The binder covered a surface of β-strands and adjoining loops on an EndoU nuclease domain-containing protein from Pseudomonas. Lysines and hydroxyl-bearing side chains lay there among a few hydrophobic ones.

Target sequence: MNKRIVRNCTRLALVSLVTLTGIGAAQADPTCSKGILAGTPRINAQHIFCGEVSAPDVAKGFHSRPGGINPDSVSNAPAGTHGAGDVYTLKNFTIAEGARSGTKSISTMFPDRCTETQVIAAVRNAYATKVQDASNKSKYVGSSGTECQKGTPAAAFDIVFYLNGDLINTAYPKP

Starting minibinder, 76 residues: QGSSSSSSSSRRSRRAAMRAELREERRELRELKRELMRRAARNRDNRDGLIDYLEEMAEVEDQLQMIEKLEEQAHI

Here is the predicted structure of the unmutated complex.
Amino acid sequence: MNKRIVRNCTRLALVSLVTLTGIGAAQADPTCSKGILAGTPRINAQHIFCGEVSAPDVAKGFHSRPGGINPDSVSNAPAGTHGAGDVYTLKNFTIAEGARSGTKSISTMFPDRCTETQVIAAVRNAYATKVQDASNKSKYVGSSGTECQKGTPAAAFDIVFYLNGDLINTAYPKP
Amino acid sequence: QGSSSSSSSSRRSRRAAMRAELREERRELRELKRELMRRAARNRDNRDGLIDYLEEMAEVEDQLQMIEKLEEQAHI
């Protein structure tokens, strides 16, 4: 038996014969709304906690779900807290934003025990401790610090993030 | 000597299970990378979408590097 149940799940979603992008009136748009947080740097909290969908249907983001609870912007991802508070991955899930939706192949997730405030503090600590990637000038790695830690016993971990000007648009744990 | 054979059989079973799990994860990650490459190719004229798929591929590469490290530590 092939572990490509993901293909079957994707086909089942497609076999519904109803494009989710075409039925906005039958299903309410997601209400997950976090916006862009002010400060230095600015942080795209919408991207981290809800995910986003750009045209035509490119899903992006979603790296934190405090308490293991999926926002209404995310479907086809198993709910529930992960292990002993580790970083983990979600694969082949759906992000919806407005009338658009798309499949995200992978997201590396912050520990579910970290609150939104703790995740943001960790991203700010990673900015303060950042080292620029040798090949990609927009990419940085820094430390989560003390506000969000993984595992048992708790330890800091590396955070990958991308800067566009003064905005962190993307941030996720490095495994 | 009898007790050591029981312990070594258990350890060998755990290593084999870990090896199988890491091989399956690596296979899955490589499949995801191929899918992301296909999506990137279909979106080469969509600059923002292409950047997003390249970022996702970097995530997959980080996971593949972690698997290499785990295999090295377990001598598999």
């Amino acid at each position: 038996m092939n572990k490509r149940i993901v293909r079957n799940c994707t086909r089942l979603a497609l076999v519904s014969l109803v494009t989710l992008t075409g039925i906005g009136a039958a299903q309410a748009d997601p209400t997950c709304s976090k916006g862009i947080l002010a400060g230095t740097p600015r942080i795209n909290a919408q991207h981290i906690f809800c995910g986003e969908v750009s045209a035509p249907d490119v899903a992006k983001g979603f790296h934190s779900r405090p308490g293991g609870i999926n926002p209404d912007s995310v479907s086809n991802a198993p709910a529930g807290t992960h292990g002993a508070g580790d970083v983990y991955t979600l694969k082949n899930f759906t992000i919806a934003e407005g009338a658009r939706s798309g499949t995200k192949s992978i997201s590396t997730m912050f520990p579910d025990r970290c609150t939104e405030t703790q995740v943001i503090a960790a991203v700010r600590n990673a900015y303060a401790t950042k080292v620029q990637d040798a090949s990609n000038k927009s990419k940085y790695v820094g430390s989560s610090g003390t506000e969000c830690q993984k595992g048992t016993p708790a330890a800091a971990f590396d955070i990958v993030f991308y800067l566009n000007g003064d905005l962190i648009n993307t941030a996720y744990p490095k495994p | 000597q009898g007790s050591s054979s029981s312990s070594s059989s258990s350890r060998r079973s755990r290593r084999a299970a870990m090896r199988a799990e890491l091989r399956e994860e690596r296979r899955e990650l490589r499949e995801l990378k191929r899918e992301l490459m296909r999506r990137a190719a279909r979106n080469r004229d969509n600059r923002d979408g292409l950047i997003d798929y390249l970022e996702e591929m970097a995530e997959v590469e980080d996971q593949l590097q972690m698997i290499e490290k785990l295999e090295e530590q377990a001598h598999i």

The binder's first helix reached target K91, T103 and S105, while its second lay along target residues 104 to 108 and extended to Y172 and P175. All structures and binding effects were computed, with a model scoring each interface, and none was measured. Each trial made substitutions in the parent, the best binder so far, and was compared with it.

## Trial 1: position 56

The substitution was E to Y at position 56, where the glutamate packed against target K104 and S105 and hydrogen-bonded to the backbone of S105 and I106. Predicted affinity was lower. Tyrosine kept both backbone bonds and packed on K104 and I106, but binder L32 and L36 lost their packing. The bulky ring may have unsettled the first helix.

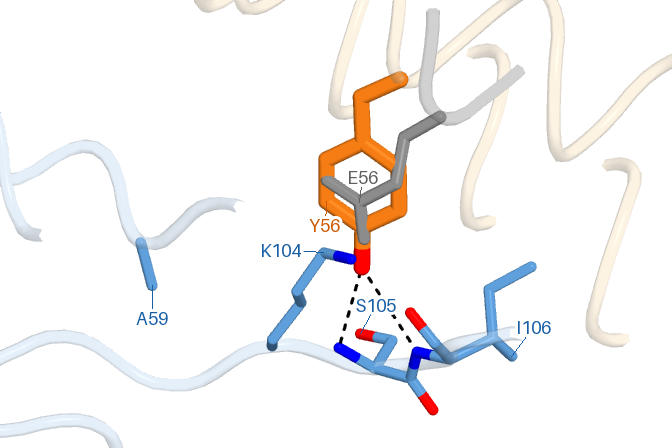
E to Y at binder position 56 near target K104, S105 and I106, with the old side chain gray, the new one orange and target residues blue. In every panel, a dashed line is a polar contact in that particular model; the text counts only contacts that most of the models share.

## Trial 2: positions 32 and 66

L to H at position 32 came with M to I at position 66. The leucine had rested on target K91 and the methionine on target P175. The variant was expected to be a much weaker binder. It could not be placed reliably on the target, and neither substitution could be singled out.

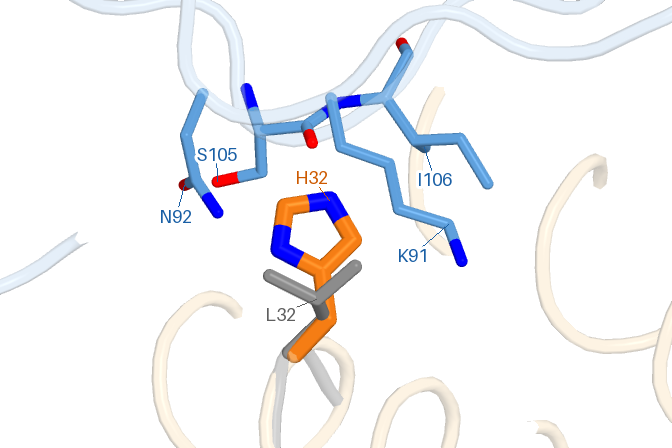
L to H at binder position 32, laid onto the parent's pose, near target K91, S105 and I106.

## Trial 3: position 32

The leucine against target K91 was changed alone, L to E at position 32. Predicted affinity was far lower, and the binding geometry became uncertain. Although glutamate can pair with lysine, this position probably needed a nonpolar partner for the lysine's hydrocarbon stem.

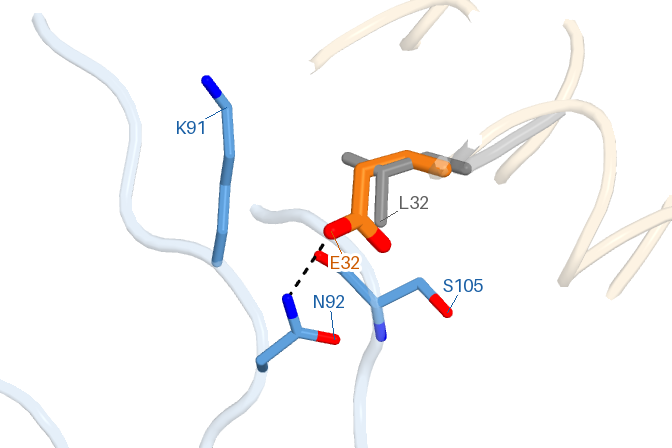
L to E at binder position 32, with target K91, N92 and S105.

## Trial 4: positions 36 and 55

This trial combined L to F at position 36 with E to P at position 55. L36 had packed on target S105, while E55 lay against target Y162 and hydrogen-bonded to T170. The pair was expected to reduce affinity sharply, and no dependable complex emerged. Proline, which cannot donate a backbone hydrogen bond, may have disrupted the helix, though the phenylalanine could also have contributed.

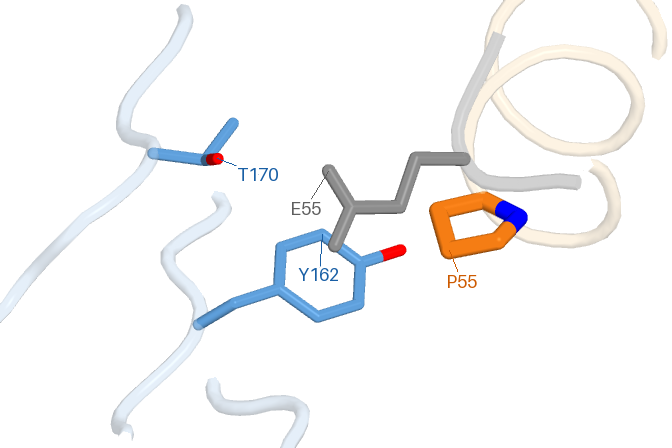
E to P at binder position 55, overlaid on the parent's pose, with target Y162 and T170.

## Trial 5: position 60

The substitution was V to I at position 60, whose valine packed against target I106. Predicted affinity was higher, and this variant became the parent. Isoleucine met the same partner, and its extra carbon probably filled the hydrophobic contact more snugly.

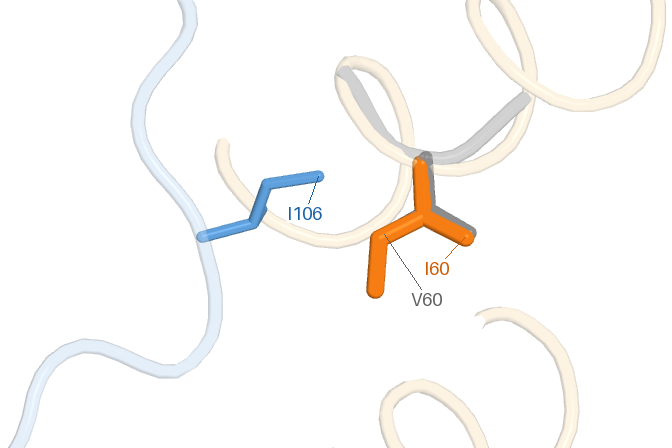
V to I at binder position 60, beside target I106.

## Trial 6: position 62

D to P at position 62 replaced an aspartate that formed a salt bridge with target K174 and touched P175. The result was far inferior by the score. Its placement was unreliable, plausibly because proline both removed the charge and strained the second helix.

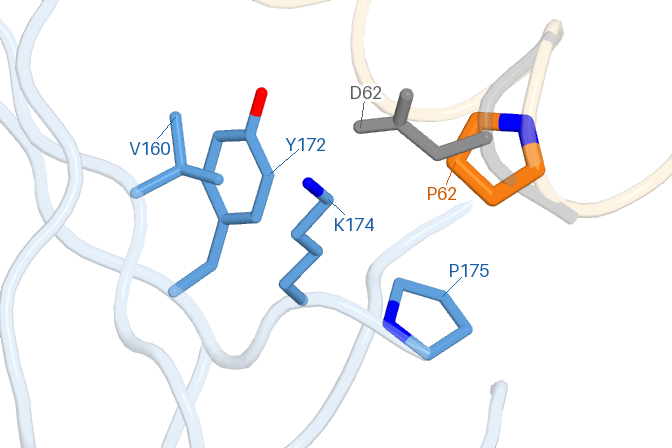
D to P at binder position 62, with target Y172, K174 and P175.

## Trial 7: positions 28 and 59

E to K at position 28 accompanied E to R at position 59. E28 had formed a salt bridge with target K91. E59 had packed on target I106, S107, T108 and Y172, hydrogen-bonding to T108 and its backbone. A much weaker binder was expected, and the model found no convincing arrangement. Two new positive charges probably suited this lysine-rich surface poorly, but their effects were not separated.

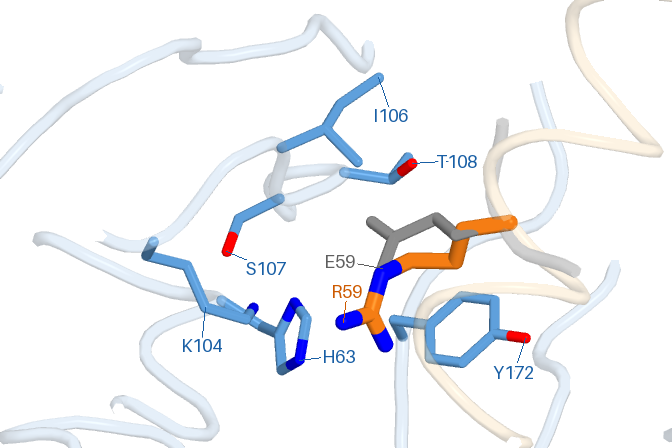
E to R at binder position 59, among target I106, S107, T108 and Y172.

## Trial 8: positions 25 and 63

The substitutions were E to A at position 25 and Q to V at position 63. E25 had formed a salt bridge with target K91, and Q63 had packed on target T89 and P175 and hydrogen-bonded to T108. Predicted affinity was much lower. Alanine made no lasting contact, and valine packed on I106 instead of the glutamine's partners. Either lost polar interaction could have mattered.

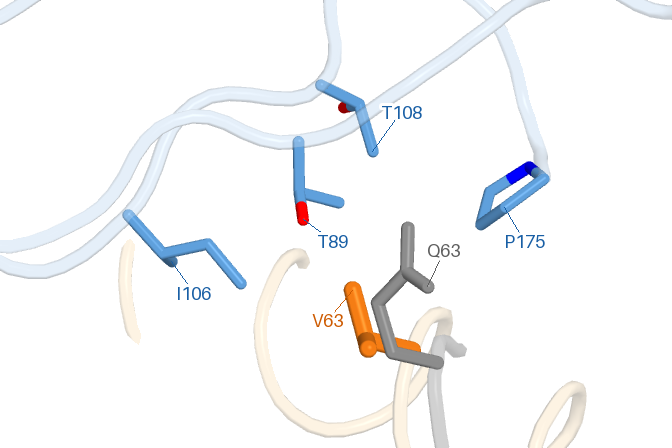
Q to V at binder position 63, with target T89, I106, T108 and P175.

## Trial 9: positions 56 and 58

E to V at position 56 was paired with A to T at position 58. The glutamate had bonded to the backbone of target S105 and I106, whereas the alanine only grazed target K139 and Y162. Together they were expected to reduce affinity greatly, and the complex was poorly defined. Valine's side chain cannot hydrogen-bond, and both new residues are β-branched, which may have weakened the helix.

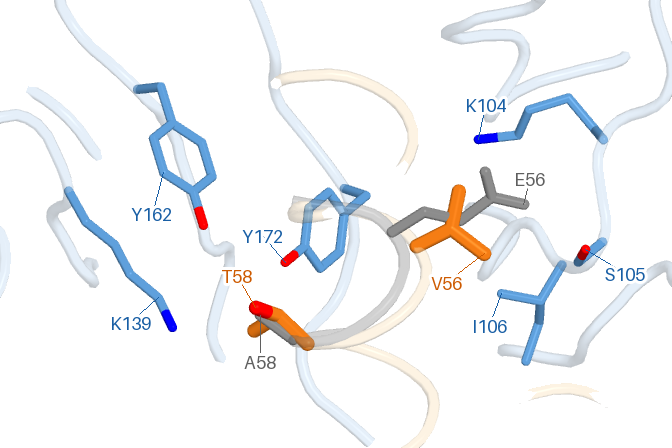
E to V at binder position 56 and A to T at position 58, laid onto the parent's pose, with target K104, S105, I106, K139 and Y162.

## Trial 10: positions 36 and 60

L to S at position 36 and I to W at position 60 replaced residues that packed on target S105 and I106, respectively. By the score, the variant was greatly inferior. Serine scarcely reached S105, and although tryptophan still met I106, binder R39 and N46 lost their bonds to the backbone of target T103 and A55. An undersized serine, an oversized tryptophan or both may have shifted the binder.

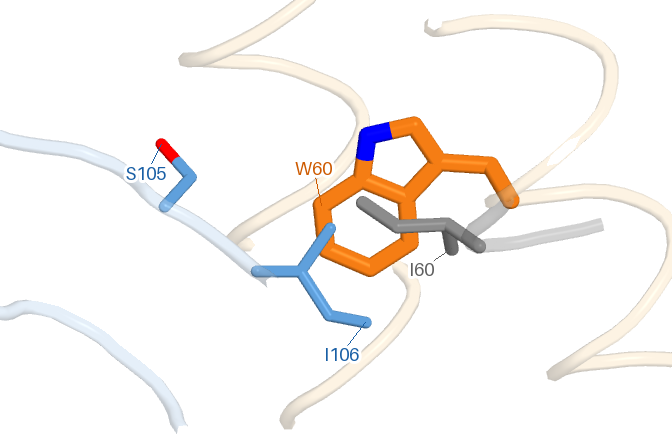
I to W at binder position 60, with target S105 and I106.

## Trial 11: position 25

E to Y at position 25 exchanged a salt-bridge partner of target K91 for an aromatic residue. The variant was expected to be a far weaker binder. Tyrosine only brushed target T89 and K91, and binder L32 lost its packing on target S105. The ring apparently could not make up for the missing charge.

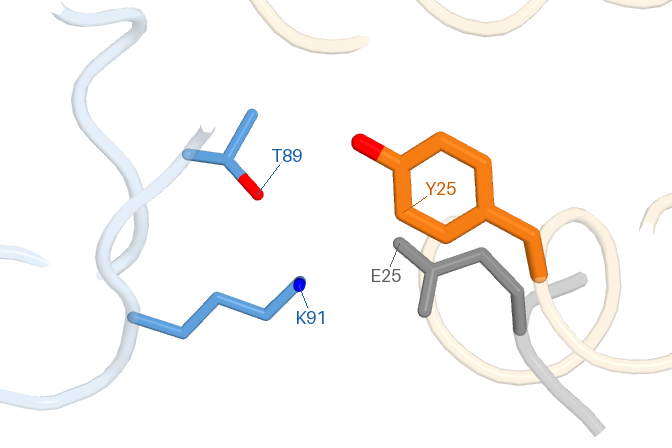
E to Y at binder position 25, near target T89 and K91.

## Trial 12: positions 32 and 43

L to V at position 32 came with N to H at position 43. The leucine had packed on target K91 and S105, and the asparagine had only skimmed target P56. Predicted affinity was much lower. Valine kept S105 but lost K91, and histidine found no stable partner. Valine may have been too short, though it was not tested alone.

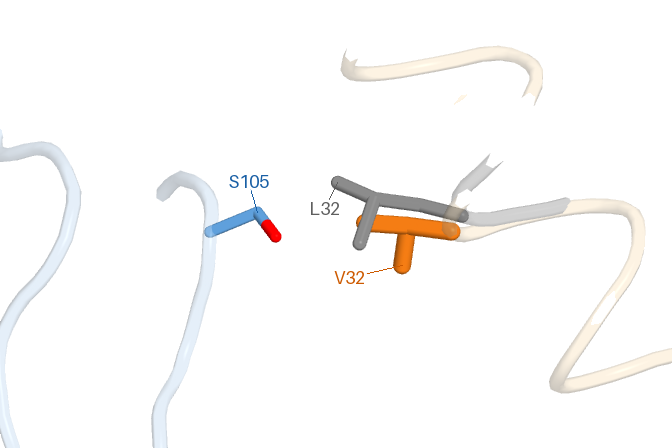
L to V at binder position 32, with the parent laid onto the new pose, beside target S105.

## Trial 13: position 25

The substitution was E to S at position 25, again at the glutamate paired with target K91. It was expected to reduce affinity substantially. Serine held no persistent contact, and farther away binder D62 traded target K174 for K139. Alanine, tyrosine and serine had all lost the K91 salt bridge, suggesting that charge mattered more here than size.

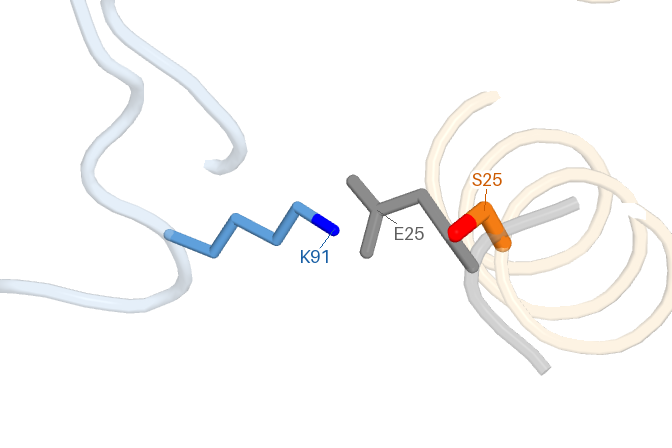
E to S at binder position 25, with target K91.

## Trial 14: position 29

L to F at position 29 enlarged a residue that lightly touched target K91 and I106. Predicted affinity was essentially unchanged, so the parent was kept. Phenylalanine packed against both residues, and binder E56 gained packing on target I106. The contacts did not explain why this brought no benefit.

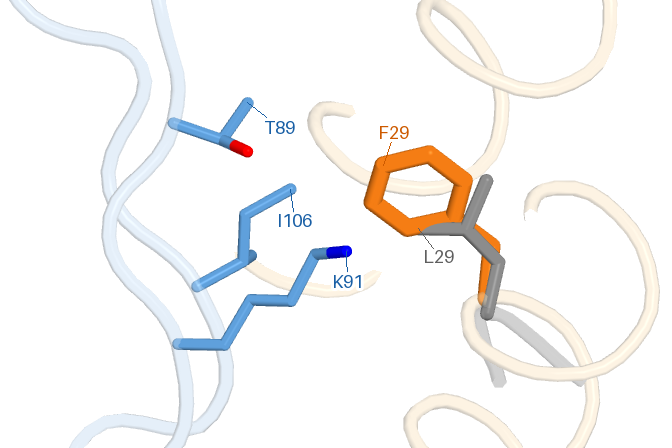
L to F at binder position 29, with target T89, K91 and I106.

## Trial 15: position 59

E to I at position 59 replaced the glutamate that bonded to target T108 and packed on I106, S107, T108 and Y172. This design was far inferior by the score. Isoleucine retained only I106 and Y172, and binder E56 lost its bond to the target I106 backbone. Hydrophobic packing apparently could not replace the carboxylate's hydrogen bonds.

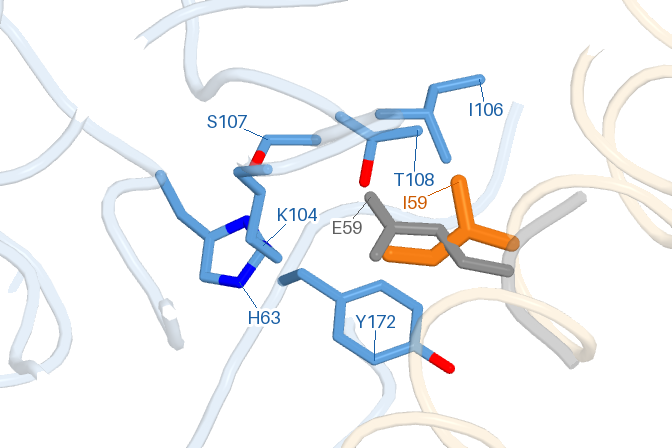
E to I at binder position 59, among target I106, S107, T108 and Y172.

## Trial 16: positions 46 and 59

N to L at position 46 was combined with E to F at position 59. The asparagine, in a loop, had hydrogen-bonded to the backbone of target A55, and the glutamate to target T108. Predicted affinity was far lower, with no trustworthy binding geometry. Neither new side chain could form those bonds. This fitted the earlier results at position 59 but left the role of position 46 unresolved.

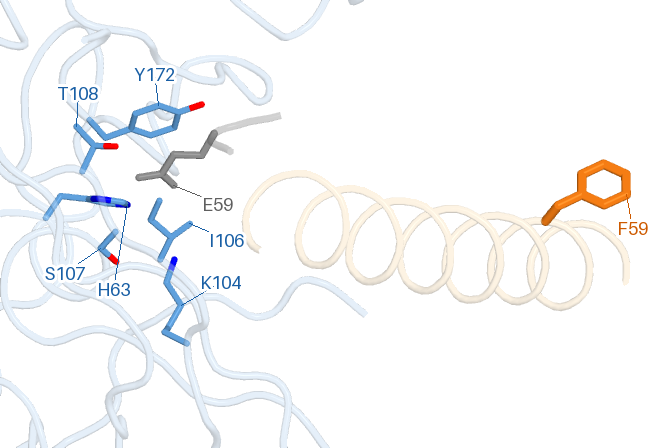
E to F at binder position 59, overlaid on the parent's pose, with target I106, S107, T108 and Y172.

## Trial 17: positions 62 and 66

D to E at position 62 came with M to H at position 66. The aspartate had formed a salt bridge with target K174, and both residues had packed on target P175. The variant was expected to be a stronger binder and became the parent. E62 formed a salt bridge with target K139 and both packed against and hydrogen-bonded to Y172, while H66 kept the P175 contact. Glutamate's longer reach may have helped, but neither substitution was isolated, and D62 had also reached K139 and Y172 in some inferior variants.

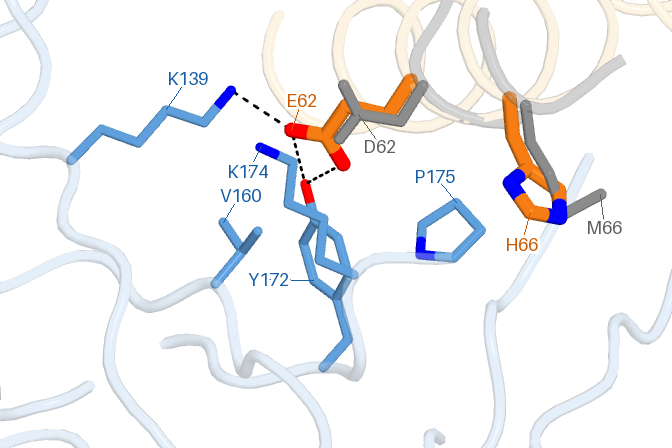
D to E at binder position 62 and M to H at position 66, with target K139, Y172, K174 and P175.

## The design and its target

The best design came from trial 17 and carried V to I at position 60, D to E at position 62 and M to H at position 66. Its interface was modelled with confidence, and its predicted affinity was far higher than that of the starting design.

Final sequence: QGSSSSSSSSRRSRRAAMRAELREERRELRELKRELMRRAARNRDNRDGLIDYLEEMAEIEEQLQHIEKLEEQAHI

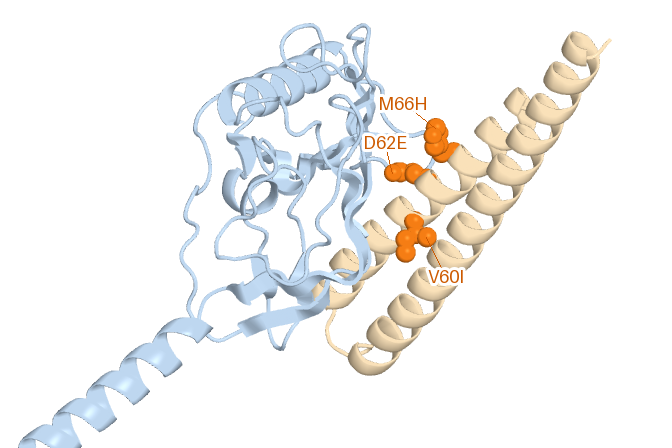
The whole final complex, with the target pale blue, the binder pale orange and side chains that differ from the start as orange spheres.

The predictions favored acidic side chains facing the target's lysines and backbone. Single substitutions supported glutamate at binder position 25 for target K91, at 56 for the S105 and I106 backbone, and at 59 for T108. They also favored medium-sized aliphatic residues: leucine at 32 against target K91 and S105, and isoleucine at 60 against I106. Glutamate at 62 and histidine at 66 were favored as a pair. Binder E28, R39, N46, D52, E55 and Q63 supplied further polar contacts, though none was tested alone.

The predictions argued against proline in the second helix, a charge at position 32 and hydrophobic replacements for the bonding glutamates. Added bulk gave no reliable benefit, and the substitutions carried forward were modest changes that left the central polar network intact.